Designing a minibinder against a Geobacillus DUF4277 protein

Target sequence: MNVQVKKVYRNDYLNIISALFKKLGLPQLIDHLVPVDPQCQTRVSDAVQAIIYNLFDGRQALVHVERWAQEIDLEKLVRPGLHPSWLNDDALARHLDRLYGADIHKVISTCLIHIYRKEGLS

Starting binder sequence: MSALEFLKAILSAKSPKEAAKILKEFIETSSASPKNSKIMNPMLDAFEREVKDDDDDGGGFSPKLRLVAALIAILIVGITEEDEEEEKKS

Computed backbone of the complex, before any changes:
């Protein structure tokens, strides 16, 4: 007889982090601030999310993000149509170079302004 | 420590160990909710493991780790601001 054991802890945590990342508008903001050629299969926000979620999943070196991406629900966590093989080391390195060259302080400052708009209630 | 001061401190950190210390301190002083601690602490734990494994001889703050620290800080601020908004509703 089959015994089904649900492992919900890992998926629930990453789903929560993904939902927060998206709720804060970070994927769209990052891609707006650091645009890539529309014909690229991936965007800077894809690389950022993969790196962060891989780190928070917690058991693999960051250098192996592609392998990790094959083991999780990448389309749910990041976006529909994203294939794990597109998150190879070279692609991630190129996107990180783009982000670093574009001014990470500007990305963070823009996120701050968006988040703090509601604090003006006092 | 304000969220703005926190984020500026993370951006100015000279080493990944300094960034981890700043993250830990802010989480400990600003997180009153057990549900927020369940989200924030694993982020810190993961970052601290990467810092510890990232050999001290590097001395530098790699662009990848710097990006990760900044994004964790933004997520923490976002979580904290959501809690404050819920408390203020009457």
């Amino acid at each position: 007889m089959n015994v089904q054991v649900k492992k919900v802890y890992r998926n629930d945590y990453l789903n929560i982090i993904s939902a927060l990342f998206k709720k804060l508008g970070l994927p769209q903001l990052i891609d707006h601030l650091v645009p890539v050629d529309p014909q690229c299969q991936t965007r800077v926000s894809d690389a950022v999310q993969a790196i962060i979620y891989n780190l928070f999943d917690g058991r693999q070196a960051l250098v192996h993000v592609e392998r990790w991406a094959q083991e999780i629900d990448l389309e749910k966590l990041v976006r529909p149509g994203l294939h794990p093989s597109w998150l190879n080391d070279d692609a991630l390195a190129r996107h990180l170079d783009r982000l670093y060259g574009a001014d990470i302080h500007k990305v963070i400052s823009t996120c701050l302004i968006h988040i703090y708009r509601k604090e003006g209630l006092s | 420590m304000s969220a703005l001061e926190f984020l500026k401190a993370i951006l100015s950190a000279k080493s990944p160990k300094e960034a981890a210390k700043i993250l830990k301190e802010f989480i400990e002083t600003s997180s009153a909710s057990p549900k927020n601690s369940k989200i924030m602490n694993p982020m810190l734990d993961a970052f601290e493991r990467e810092v510890k494994d990232d050999d001290d001889d590097g001395g530098g703050f790699s662009p990848k780790l710097r990006l990760v620290a900044a994004l964790i800080a933004i997520l923490i601020v976002g979580i904290t601001e959501e809690d404050e908004e819920e408390e203020k509703k009457s």

The target is a DUF4277 domain-containing protein from Geobacillus, possibly just one domain of it, and the binder is 90 residues long. The site is mostly helical and hydrophobic. Binder helix 1 rests on target Ile108 and Leu112, and helix 3 lies against Tyr13, Ile16, Leu55 and Phe56. Helix 4 runs from target Tyr100 past Ile52, Phe21 and Leu20 to the charged Lys23 and Glu119.

All structures and binding outcomes here come from computation, and none has been measured. Each variant is made from the best design so far and compared with it, and every replacement is in the binder.

1. Q: What does D53R do in helix 3? A: It ranks better and is carried forward. Asp53 has no lasting contact with the target, whereas Arg53 reaches target Ala61. A backbone hydrogen bond also appears between binder Pro63 and target Tyr100, and binder Leu75 meets target Phe56. The longer side chain may help by spanning a gap, though the charge reversal could matter too.

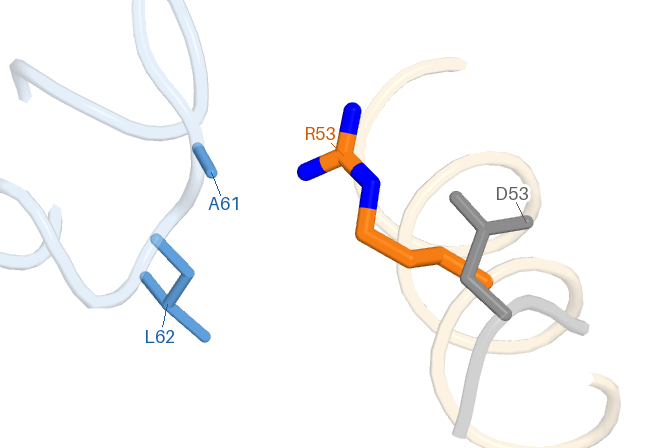
D53R near target Ala61 and Leu62, with the old side chain in gray, the new one in orange and target residues in blue. Dashes in these pictures mark polar contacts in a single prediction; the text counts only contacts that most of the models share.

2. Q: How does V68M fare in helix 4? A: Predicted affinity is lower, so Val68 stays. Valine sits against target Leu55, and methionine touches Ile52 as well. However, binder Glu50 loses target Leu62, and binder Lys64 loses Ile51 and Leu62. The longer side chain seems to gain its contact at its neighbors' expense.

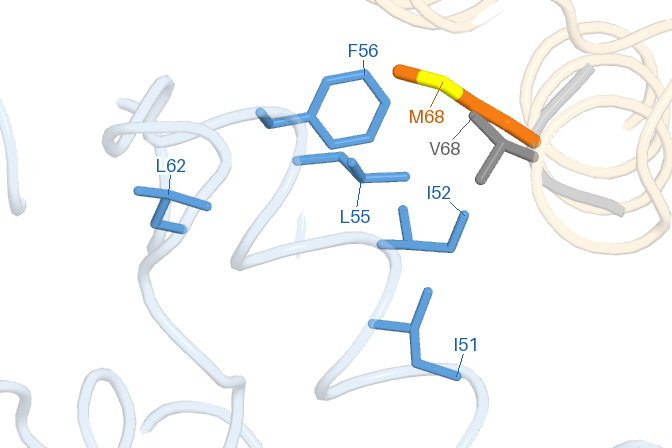
V68M among target Ile51, Ile52, Leu55, Phe56 and Leu62.

3. Q: What happens with I72F, one turn further along helix 4? A: It scores far below the best design so far and is dropped. Ile72 lies against target Phe56, but with Phe72 the complex cannot be modelled reliably. Aromatic rings often pair well, yet this spot may lack room for another.

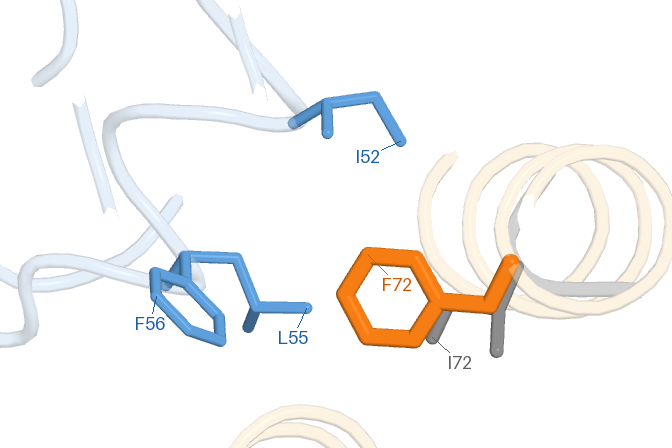
I72F beside target Ile52, Leu55 and Phe56.

4. Q: What about I72T together with I79L, both in helix 4? A: The pair is predicted to strengthen binding, and both replacements are kept. Thr72, smaller than isoleucine but also β-branched, still meets target Phe56, and Leu79 takes over the contact with target Leu20. A backbone hydrogen bond forms between binder Met43 and target Tyr13, while binder Glu81 leaves target Tyr116. The helices may settle more comfortably, but neither replacement can be credited alone.

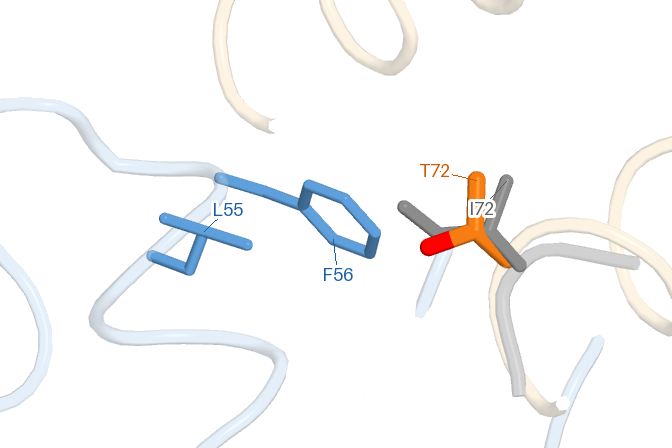
I72T next to target Leu55 and Phe56.

5. Q: What is the effect of E50D in helix 3? A: Predicted affinity is much lower, and Glu50 is retained. Glutamate lies along target Leu55 and Leu62, while aspartate reaches only Leu55. A new contact between binder Ile39 and target Ile17 does not compensate. The charge is unchanged, so the loss probably reflects a shorter chain that holds its carboxylate nearer the hydrophobic surface.

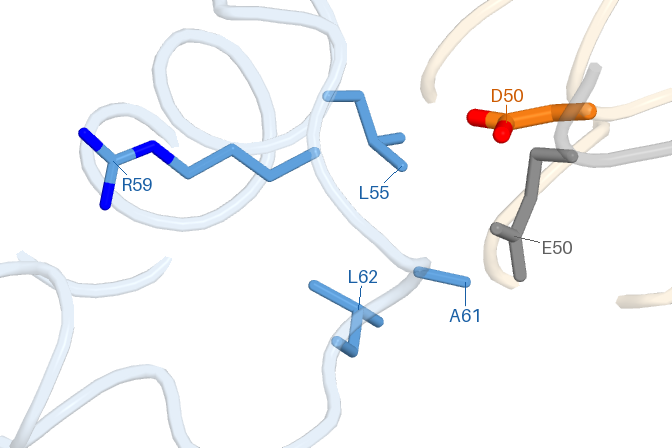
E50D with target Leu55, Arg59, Ala61 and Leu62.

6. Q: How do R66L and V68L behave together in helix 4? A: This variant ranks far worse and is set aside. Beforehand, Arg66 has no persistent target contact, and Val68 nestles against target Ile52 and Leu55. Afterward, no dependable arrangement of the complex emerges. Leucine may crowd position 68, as methionine seems to, but the two replacements cannot be separated here.

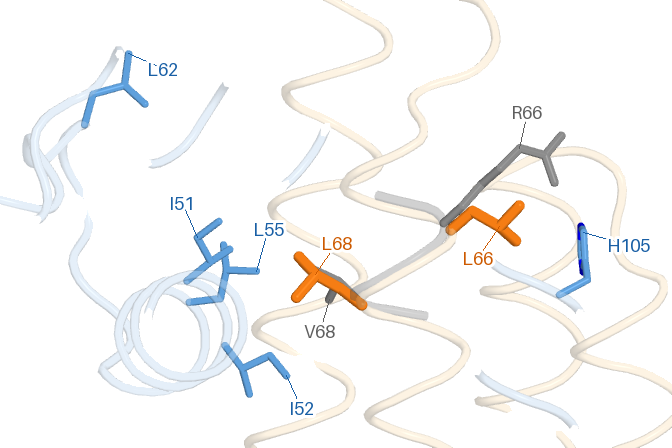
V68L and R66L with target Ile51, Ile52, Leu55, Leu62 and His105.

7. Q: And R49K in helix 3, combined with R66L? A: The combination scores far below the best design so far and is not kept. Arg49 only grazes target Gly58, and Arg66 has no regular partner on the target, yet replacing them leaves the binder's placement uncertain. Such sparse contacts do not explain the drop.

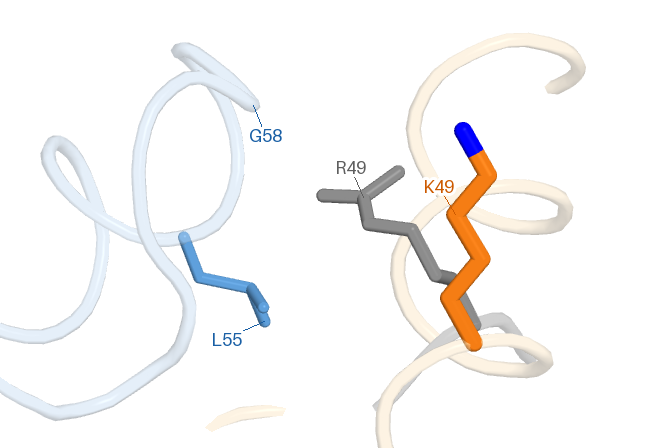
R49K near target Leu55 and Gly58, with the variant overlaid on the earlier design's pose.

8. Q: What does R49K do by itself? A: Predicted affinity is about the same, and the design keeps Arg49. Lysine preserves the charge and gives up only the faint touch on target Gly58. This points to R66L as the likely problem in variant 7, and perhaps in variant 6. Arg66 may support the binder's own fold or charge balance.

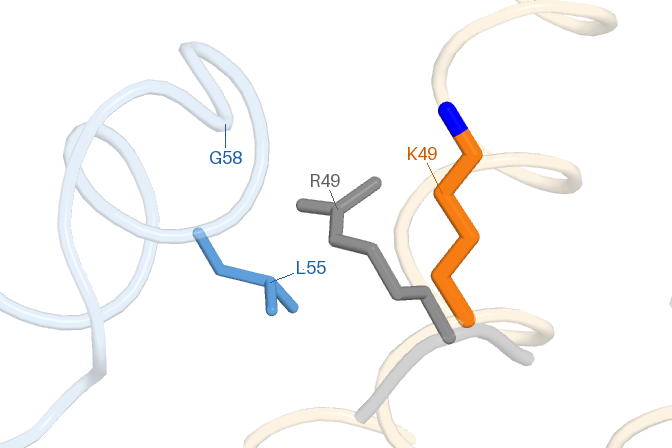
R49K alone, near target Leu55 and Gly58.

9. Q: How does E50S compare in helix 3? A: It is predicted to weaken binding, so Glu50 again stays. Serine loses target Leu62 and hardly reaches Leu55, although binder Ile39 picks up target Ile17. Both shorter residues tried here miss Leu62, suggesting that reach matters. Serine costs less than aspartate, possibly because it brings no charge close to the leucines.

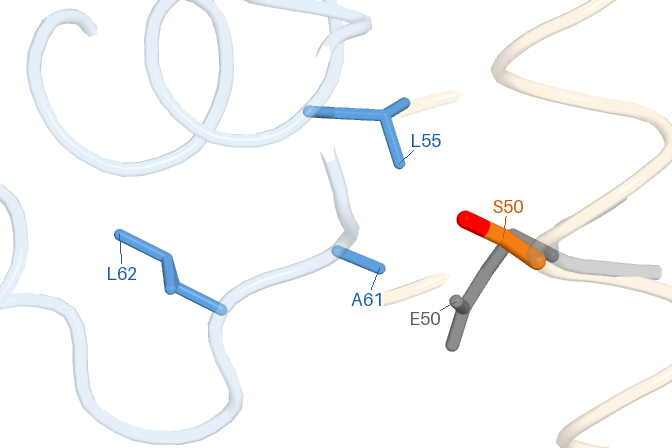
E50S with target Leu55, Ala61 and Leu62.

10. Q: What comes of R49P in helix 3 with E85Q in helix 4? A: The variant ranks much worse and is discarded. Arg49 originally brushes target Gly58, and Glu85 sits near the like-charged target Glu119. The variant yields no trustworthy model of the complex. Glutamine should ease that repulsion, while proline tends to break helices, so R49P is the likelier cause, though neither is tested alone.

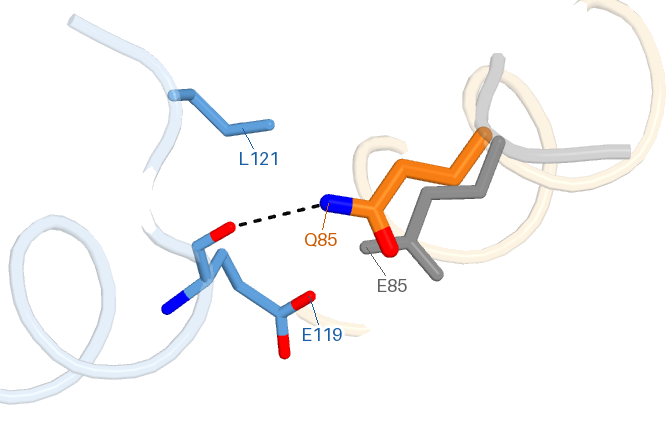
E85Q near target Glu119 and Leu121.

11. Q: What does L75N do in the middle of helix 4? A: Predicted affinity is far lower, and Leu75 remains. Leucine fits among target Leu20, Phe21 and Phe56, whereas with asparagine no convincing bound structure is found. These hydrophobic side chains offer an amide no good hydrogen-bonding partners, so burying it is probably costly.

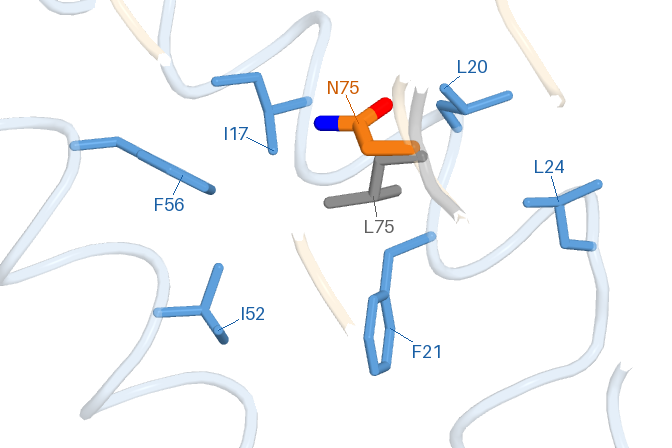
L75N among target Leu20, Phe21, Ile52 and Phe56, with the variant overlaid on the earlier design's pose.

12. Q: How does A70R turn out in helix 4? A: It scores level with the best design so far and is not adopted. Arginine touches target Ile108, as alanine does. Binder Leu4 shifts from target Leu112 to Tyr116, binder Leu11 gains Leu112, and binder Ile74 loses Ile108. A backbone hydrogen bond also links binder Lys64 and target Tyr100. These changes appear to cancel, and the arginine's charged tip may be able to reach solvent.

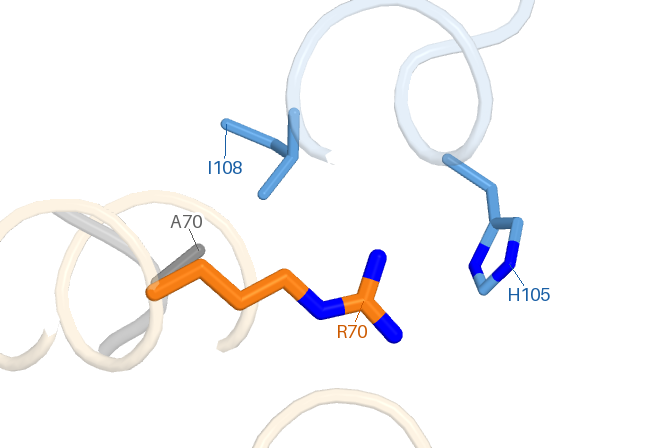
A70R beside target His105 and Ile108.

13. Q: What happens when V68Y and L75F are combined in helix 4? A: They are predicted to destabilize the complex greatly, and neither is kept. Val68 normally meets target Ile52 and Leu55, and Leu75 meets target Leu20, Phe21 and Phe56. With both rings present, the binder cannot be placed with any certainty. Overfilling of a snug interface is plausible, but either ring could be responsible.

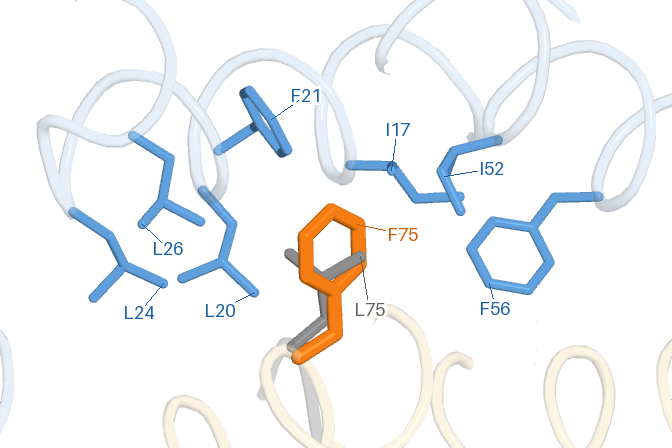
L75F among target Ile17, Leu20, Phe21, Leu24, Leu26, Ile52 and Phe56.

14. Q: What about L4K in helix 1 with K35R in helix 3? A: Predicted affinity is higher, and both replacements carry forward. Leu4 contacts target Leu112, whereas Lys4 lies against Tyr116. Lys35 has no stable contact, while Arg35 just reaches target Ile16. Binder Ile39 also gains target Ile17. Long, flexible side chains may suit these edges by packing their stems while exposing their charges, but their separate contributions are unknown.

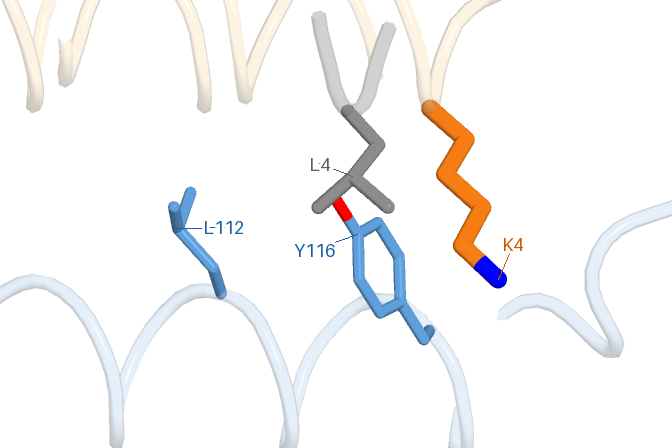
L4K with target Leu112 and Tyr116.

15. Q: What is the effect of E82S in helix 4? A: The variant scores far below the best design so far, so Glu82 is retained. Glutamate forms a salt bridge with target Lys23, while the short, neutral serine makes no sustained target contact. No other contact changes, which suggests that this charge pair is an important anchor.

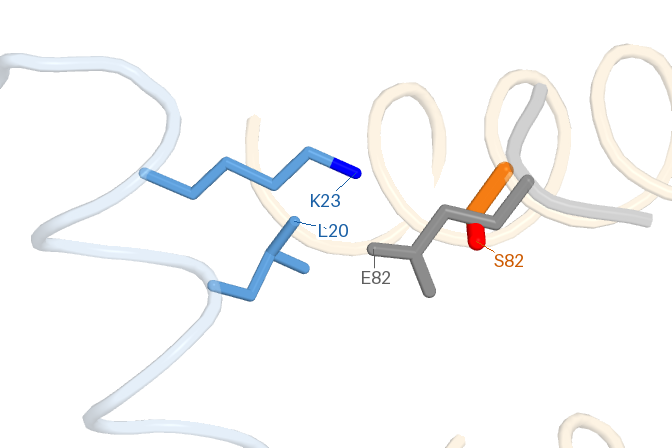
E82S near target Leu20 and Lys23.

16. Q: How does P42R fare in helix 3? A: It is predicted to stabilize the complex and is kept. Both proline and arginine lie against target Tyr13. A backbone hydrogen bond forms between binder Lys4 and target Tyr116, binder Leu75 gains target Phe56, and binder Glu81 meets target Leu121, while binder Thr72 loses Phe56. Arginine can pair favorably with an aromatic ring, and removing proline may also make the helix more regular.

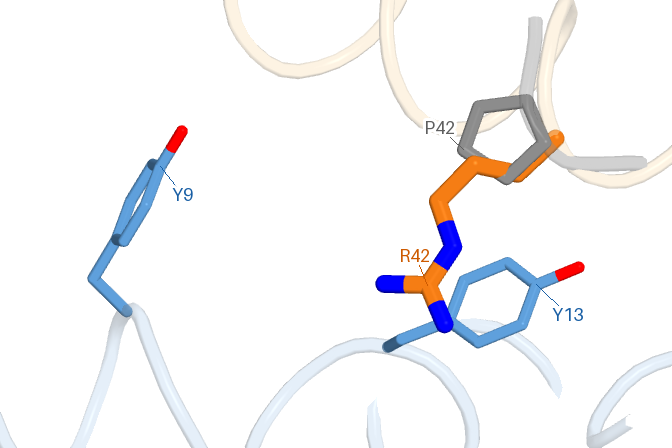
P42R beside target Tyr9 and Tyr13.

Variant 16 is the best design overall, carrying L4K, K35R, P42R, D53R, I72T and I79L. It ranks far better than the starting binder, and its interface is predicted with confidence.

Final binder sequence: MSAKEFLKAILSAKSPKEAAKILKEFIETSSASPRNSKIMNRMLDAFEREVKRDDDDGGGFSPKLRLVAALTAILIVGLTEEDEEEEKKS

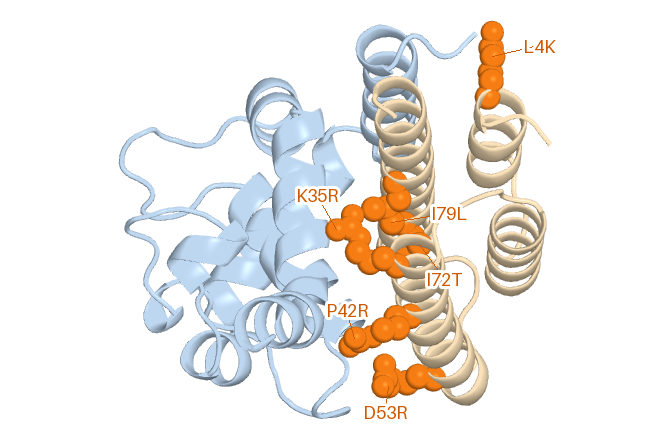
The whole final complex, with the target in pale blue, the binder in pale orange and side chains that differ from the start as orange spheres.

For this target, the predictions favor a closely fitted aliphatic face on binder helix 4. Leu67, Val68, Leu71, Ile74, Leu75 and Leu79 cover a hydrophobic surface that includes target Leu20, Phe21, Ile52, Leu55, Phe56 and Ile115. Binder Met43 and Ala46 add packing around target Phe56, and binder Leu7 and Leu11 cover target Leu112. Of all these positions, only 68, 75 and 79 are varied, so the case for the others rests on modelled contacts.

Around that core, the predictions favor glutamate at binder position 82 to pair with target Lys23, and at position 50 for its reach across target Leu55. Arginine suits position 42, against target Tyr13, and position 53. Lys4 with Arg35, and Thr72 with Leu79, are supported only as pairs. Position 49 tolerates lysine, and position 70 tolerates arginine.

The predictions argue against larger side chains at binder positions 68 and 72, a polar residue at 75, and shortening Glu50 or Glu82. Phenylalanine at 75 and proline at 49 are suspect, though tested only in combination. Replacing Arg66 with leucine also looks costly, even though that arginine has no lasting contact with the target.